# Substitutions in an antibody Fv modelled against a DUF5615 protein

Target, a DUF5615 domain-containing protein from Desulfuromonadales: MKPASKVLTDENVSPRVVAFLRSSGFDVYDIKEQGLFGLADREVLALAQTEQRFVITHDADFGMLAINQGMPFTAIIYIRLRNLSPAAVINVINRFLQTEVDIATGMLVVIEEDRIRVRTL

Starting Fv, numbered sequentially along each chain: VH: EVKLEESGGGLVQPGGSMKLSCVASGFTSSNVTVNWVRQSPEKGLEWVAEIFLLTNIDVTYYAESVKGRFTISSDKSKRSVYLQMNNLRAEDTGIYFCSLLDDELLYWGQGTLVTVSS VL: QAVVTQESALTTSPGETVTLTCRSSTGAIKSTHNVNWVQEKPDHLFTGLIGGTSKRLPGVPARFSGSLIGDKAALTITGAQTDDEAIYFCALDTKDGWVFGGGTKLTVL

In silico complex, binder last:
């Protein structure tokens, strides 16, 4: 994933993670900063598609919407960790950024402690 | 073994400035977070600021109570993290600890006293 | 912002097992949180005990253990010793920064 990519962070992603993403060069649209509290996951995914942004989330439901219900999406980065503290999340995303994985439209990327799983839908 | 040593505390008047230092060594992870945490009788332990020391970038974040007044920074060649404190207020009085997060584990220094009083 | 609540004081005796608890105002403390336990001894000497909810820091005696019990985090001292008399803080790495409990003063008589 390259810096300057356009991303959307849902309301469950820490402001400390948002700060990290911006310092890393990402164009971050943060749901909380826009005052869009309480949007359903379908609405968040639709907004990200309209904005042509990759969704970054701790919520497995975005992948289920894409796979099981066929909702359009740009890309989904699902951060699945045992420890979701902001420090742990930042560390795992930073390791991912040092890989050669390029995120493209239609990808579901699952980031775990010890591996990155990519599925093209 | 992780070792942390704070310095730079002292007496300062309200509106004044002070710079704290923390020398850190012995951590095993290539990426660590260094925090400033302060202790006061009124508020107990209060997190102040963090710097994530990442391989290619340092990332900072601040408590709302100090945002715009305090700046955390690093000098990796000196294994040091700094807290520049400007426009100090009486409520900033406390013992300031450097605390290092290596993976999920917090290590602590011995603290340096900051007193903001006229 | 989360408020972290701990017992204000507990008393135990040498050889006894004592459990300190930690509760968050924002909901149950889960395995996805990074809970740390920190010991404070006189003259503000802070020593990390437990991180990642249940991992002992290097050099911490095995009598200290961390766990989740129901909605709370717990620090258990199995076979308390007189030099375990201290203040124990729960620290939670929240999305808005670290939040510390008020500390539990443990007396060992």
């Amino acid at each position: 994933m390259k810096p300057a990519s356009k991303v959307l962070t849902d309301e469950n992603v820490s402001p400390r993670v948002v700060a990290f993403l911006r310092s890393s060069g990402f164009d971050v649209y943060d749901i909380k900063e826009q005052g869009l509290f309480g949007l359903a996951d379908r609405e968040v995914l639709a907004l990200a598609q309209t904005e042509q942004r990759f969704v970054i989330t701790h919520d497995a439901d975005f992948g289920m919407l894409a796979i099981n219900q066929g909702m359009p999406f740009t890309a989904i980065i699902y951060i699945r960790l045992r420890n979701l503290s902001p420090a742990a999340v930042i560390n795992v995303i930073n390791r991912f950024l040092q890989t050669e994985v390029d995120i493209a439209t239609g990808m579901l990327v699952v980031i775990e402690e010890d591996r990155i799983r990519v599925r093209t839908l | 073994e992780v070792k942390l040593e704070e310095s730079g505390g002292g007496l300062v008047q309200p509106g004044g400035s002070m710079k704290l230092s923390c020398v850190a060594s012995g951590f095993t992870s290539s990426n660590v977070t260094v925090n400033w945490v302060r202790q006061s009788p009124e508020k107990g332990l209060e997190w102040v600021a963090e710097i994530f020391l990442l391989t290619n970038i340092d990332v900072t974040y601040y408590a709302e109570s100090v945002k715009g007044r305090f700046t955390i920074s690093s000098d990796k060649s000196k294994r040091s993290v700094y807290l520049q404190m400007n426009n100090l207020r009486a409520e900033d009085t406390g013992i300031y600890f450097c605390s290092l997060l290596d993976d999920e584990l917090l290590y602590w220094g011995q603290g340096t006293l900051v007193t903001v009083s006229s | 912002q989360a408020v972290v609540t701990q017992e204000s004081a507990l008393t135990t005796s040498p050889g006894e097992t004592v459990t300190l608890t930690c509760r968050s105002s924002t909901g149950a403390i889960k395995s996805t949180h990074n809970v740390n336990w920190v010991q404070e001894k006189p003259d503000h000497l802070f020593t990390g005990l437990i991180g990642g909810t249940s991992k002992r820091l290097p050099g911490v005696p095995a009598r200290f253990s961390g766990s989740l019990i129901g909605d709370k985090a717990a620090l258990t001292i199995t076979g308390a010793q007189t030099d375990d008399e201290a203040i124990y803080f729960c620290a939670l790495d929240t999305k808005d920064g670290w939040v510390f409990g008020g500390g539990t003063k443990l007396t060992v008589l």

All structures and binding effects described here were computed, not measured.

Candidate 1. Light Asp93→Gln + Gly97→Gln altered CDR-L3, where Asp93 formed a salt bridge with target Arg16 and lay against Ser85, and Gly97 grazed Arg16. With this pair, predicted association deteriorated sharply. No reliable pose emerged. Losing the charge that paired with Arg16 was a likely cause, although neither substitution was tested alone.

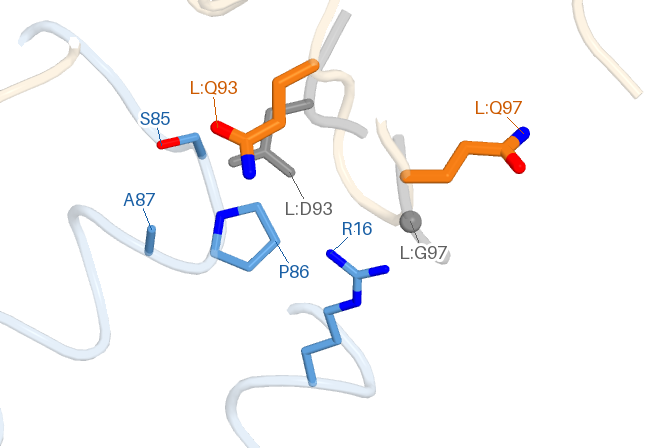
Light Asp93→Gln + Gly97→Gln near target Arg16, Ser85, Pro86 and Ala87, with old side chains gray, new ones orange and target residues blue. Dashes in these pictures mark polar contacts in a single prediction; the text goes by what most predictions agree on, which may be fewer bonds.

Candidate 2. Heavy Ile57→Thr replaced a CDR-H2 residue resting on target Ser23. The variant was dropped, with weaker predicted binding. Thr57 made no lasting contact, and light Thr32 lost target Arg82. The smaller, more polar side chain probably covered the helix less well.

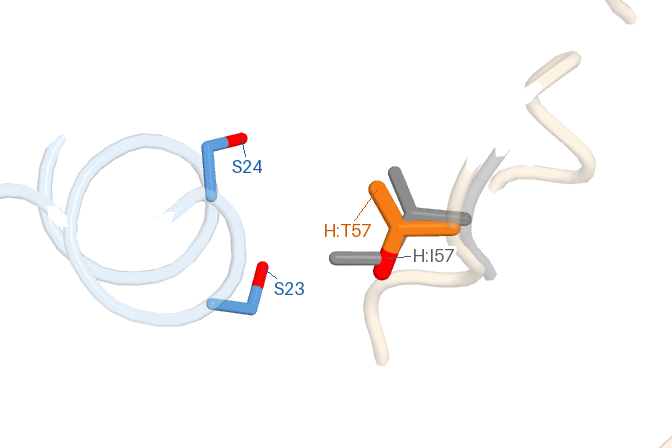
Heavy Ile57→Thr near target Ser23 and Ser24.

Candidate 3. Heavy Leu54→Val + heavy Ile57→Val + light Asn34→Gln changed residues that lay against target Phe20 and Ile90, rested on Ser23, and brushed Asn83 and Ser85, respectively. With these in place, the modelled binder greatly underperformed the template, the best design so far. Val57 and Gln34 kept similar contacts, but Val54 only skimmed target Phe20 and Asn94, suggesting that it was too short for the hydrophobic patch.

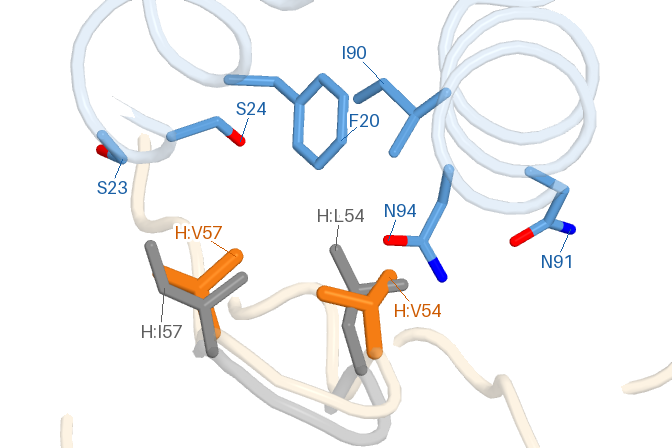
Heavy Leu54→Val + Ile57→Val near target Phe20, Ser23, Ser24 and Ile90.

Candidate 4. Heavy Glu50→Tyr + light Asn34→Thr replaced the other salt-bridge partner of target Arg16 and a marginal neighbour of Asn83 and Ser85. Predicted association deteriorated severely. The complex could not be placed with confidence. Exchanging a carboxylate for a bulky neutral ring beside Arg16 was the more plausible cause, though it was not isolated.

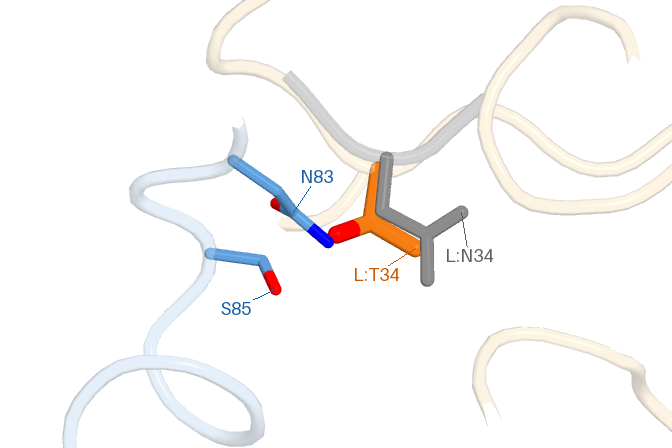
Light Asn34→Thr, laid onto the template's pose, near target Asn83 and Ser85.

Candidate 5. Heavy Leu101→Arg changed a CDR-H3 residue that only just reached target Ala87. This variant was discarded, with far weaker predicted binding. No dependable pose was found. A long, charged side chain may have been hard to accommodate beside this small nonpolar residue.

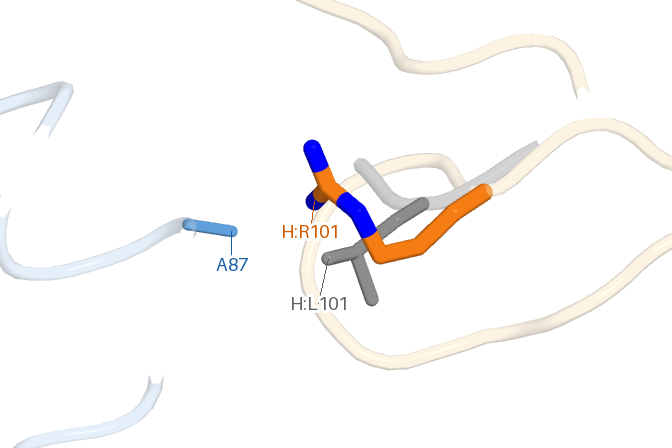
Heavy Leu101→Arg near target Ala87.

Candidate 6. Light Lys95→His replaced a CDR-L3 residue that lay against target Ser14 and hydrogen-bonded to it through the backbone. With histidine in place, the modelled binder outperformed the template and succeeded it. Both interactions persisted, so the contacts did not explain the gain. A compact, largely neutral ring may have suited this arginine-bearing surface better than a flexible cation.

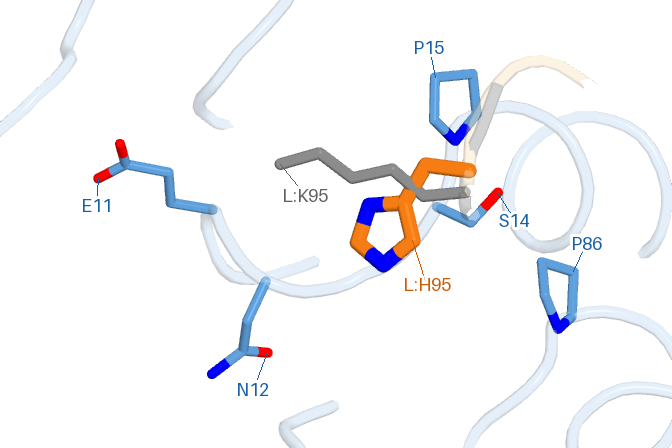
Light Lys95→His near target Asn12, Ser14, Pro15 and Pro86.

Candidate 7. Light Asn34→Gln, now alone, lengthened the CDR-L1 residue bordering target Asn83 and Ser85. Predicted association held about level, and the template was retained. Gln34 settled against Asn83 and light His95 reached target Asn12, while heavy Ile57 lost contacts it had acquired with Phe20 and Ser24. This tolerance pointed to the heavy-chain valines as the problem in candidate 3.

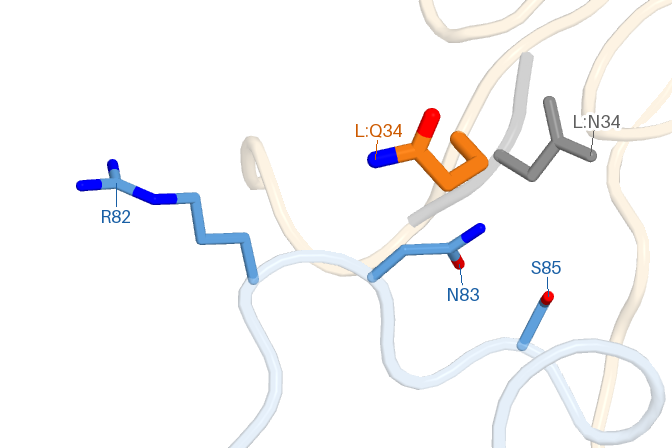
Light Asn34→Gln near target Arg82, Asn83 and Ser85.

Candidate 8. Light Thr94→Pro altered a residue whose backbone hydrogen-bonded to target Arg16. The variant was predicted to bind less well and was dropped. Pro94 merely brushed Arg16 and Pro86. Heavy Asn56 gained a hydrogen bond to target Asn94, but light Thr32 lost its backbone bond to Leu84, and heavy Leu54 and Ile57 lost peripheral contacts. Proline's rigid ring may have distorted CDR-L3 and shifted the fit.

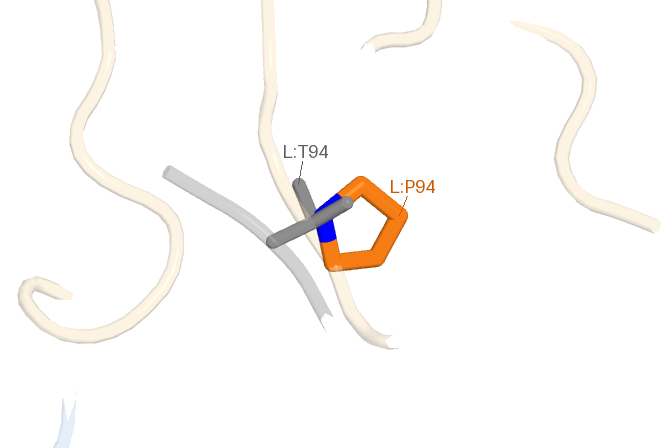
Light Thr94→Pro, with no target residue close enough to draw.

Candidate 9. Heavy Leu105→Phe + light Ser54→Thr + light Thr94→Ser combined two positions lacking stable target contact with the one bonded to Arg16. The modelled binder outperformed the template, and all three were carried forward. Ser94 kept the backbone bond, Phe105 and Thr54 stayed clear of the target, and light His95 reached target Asn12. Indirect effects on loop positioning were possible, but no single substitution could be credited.

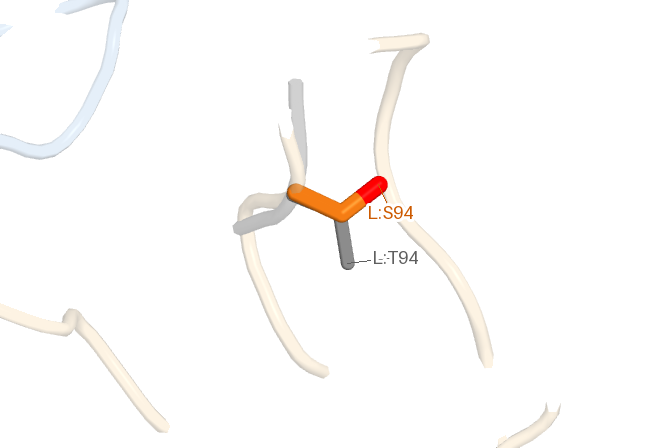
Light Thr94→Ser, with no target residue close enough to draw.

Candidate 10. Heavy Ser30→Asp + light Gly97→Glu added acids at a CDR-H1 position with no regular contact and at one grazing target Arg16. Predicted association was essentially unchanged, so the template stayed. Asp30 remained unengaged, and Glu97 formed no salt bridge, which may explain why the charge added little. Heavy Asn56 switched its hydrogen bond from target Gln98 to Asn94, while heavy Leu54 lost Asn94 and light His95 lost Asn12.

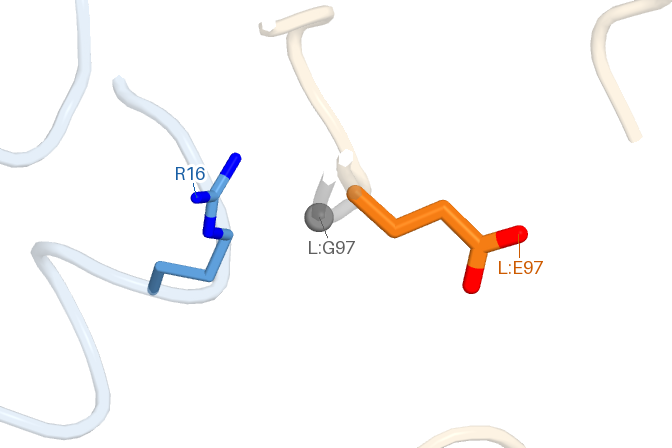
Light Gly97→Glu near target Arg16.

Candidate 11. Heavy Phe52→Leu + heavy Ile57→Val + light Asp96→Gln changed residues that covered target Ala87 and Ile90, rested on Ser23 and Ser24, and skirted Pro15 and Arg16, respectively. The variant was rejected, with much weaker predicted binding. Leu52 kept both partners, but Val57 disengaged and Gln96 brushed only Pro15. Heavy Leu54 also lost target Ile90, and heavy Glu104 lost its hydrogen bond to Asn83. Smaller CDR-H2 side chains probably loosened the packing, though removing an acid near Arg16 could have contributed.

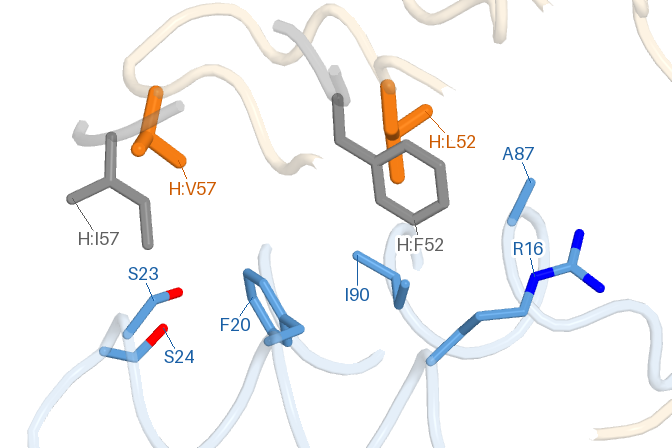
Heavy Phe52→Leu + Ile57→Val near target Phe20, Ser23, Ser24, Ala87 and Ile90.

Candidate 12. Light Ser94→Thr + Gly97→Glu restored threonine at the position backbone-bonded to target Arg16 and replaced the glycine grazing that residue. With both in place, the modelled binder surpassed the template and replaced it. Thr94 had no persistent contact and Glu97 stayed marginal, but light His95 now lay against target Leu84 and Pro86. Hydrogen bonds from heavy Asn56 to Gln98 and heavy Glu104 to Asn83 disappeared, as did light Asp93's contact with Ser85. A reseated CDR-L3 may have outweighed these losses, though neither substitution was isolated.

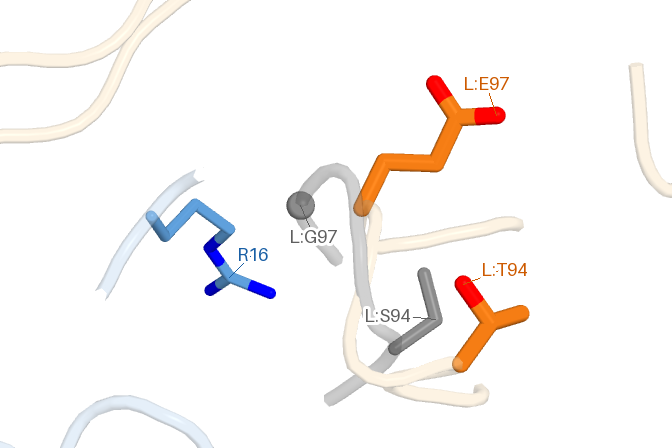
Light Ser94→Thr + Gly97→Glu near target Arg16.

Candidate 13. Heavy Phe52→Val + Leu54→Pro + Leu101→Arg replaced the residues covering target Ala87, Ile90 and Phe20, plus the one brushing Ala87. Predicted association deteriorated steeply. No credible pose remained. Arg101 had been damaging alone, so any added cost of shrinking the hydrophobic pair could not be separated.

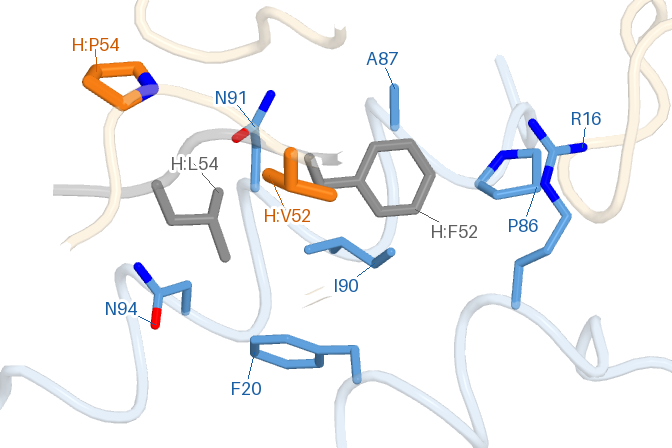
Heavy Phe52→Val + Leu54→Pro, laid onto the template's pose, near target Phe20, Ala87 and Ile90.

Candidate 14. Heavy Leu54→Ile + heavy Ile57→Phe + light Asp96→Ser changed residues lying against target Phe20 and Ile90, resting on Ser23, and skirting Ser14, Pro15 and Arg16, respectively. The variant was dropped, with far poorer predicted binding. Phe57 spread across Phe20, Ser23 and Ser24, heavy Phe52 reached Arg16, and Ser96 stayed marginal, but Ile54 only skimmed Ile90 and Asn94. As with valine, branching close to the backbone may have fitted position 54 poorly, although the other substitutions could share responsibility.

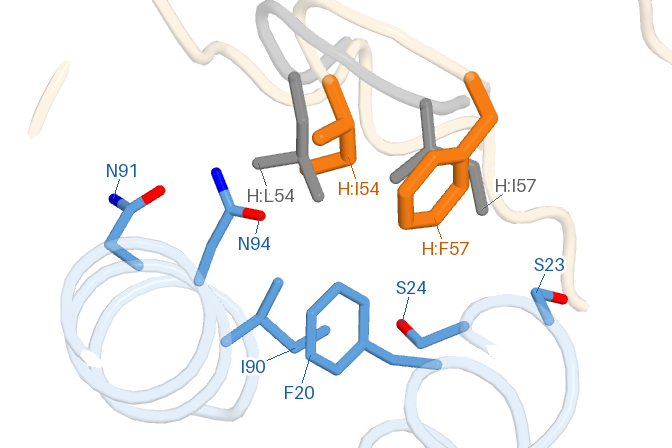
Heavy Ile57→Phe + Leu54→Ile near target Phe20, Ser23, Ser24 and Ile90.

Candidate 12 was the best overall, with a confidently modelled interface and far better predicted binding than the start. It carried heavy Leu105→Phe and light Ser54→Thr + Lys95→His + Gly97→Glu.

Final Fv: VH: EVKLEESGGGLVQPGGSMKLSCVASGFTSSNVTVNWVRQSPEKGLEWVAEIFLLTNIDVTYYAESVKGRFTISSDKSKRSVYLQMNNLRAEDTGIYFCSLLDDEFLYWGQGTLVTVSS VL: QAVVTQESALTTSPGETVTLTCRSSTGAIKSTHNVNWVQEKPDHLFTGLIGGTTKRLPGVPARFSGSLIGDKAALTITGAQTDDEAIYFCALDTHDEWVFGGGTKLTVL

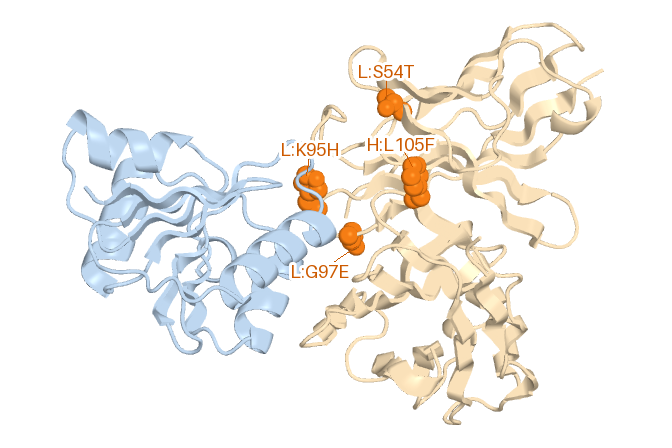
The final complex, with the target pale blue, the binder pale orange and side chains differing from the start as orange spheres.

The predictions favored two acids, heavy Glu50 and light Asp93, paired with target Arg16, and hydrophobic cover of the target helices: heavy Phe52 on Ala87 and Ile90, Leu54 on Phe20 and Ile90, and Ile57 on Ser23. At light 95 they preferred histidine to lysine, bonded to target Ser14 and lying against Leu84 and Pro86. Untested supporting contacts came from heavy Val59 on target Ala19 and Phe20, heavy Tyr61 on Pro15 and Arg16, and hydrogen bonds from heavy Asn31 to Asn91, heavy Asn56 to Asn94, and light Thr32 to the Leu84 backbone.

Single substitutions argued against threonine at heavy 57, arginine at heavy 101 and proline at light 94. On evidence from combined substitutions only, the predictions also disfavored neutralizing either salt-bridging acid or light Asp96, shrinking heavy Phe52, and replacing heavy Leu54.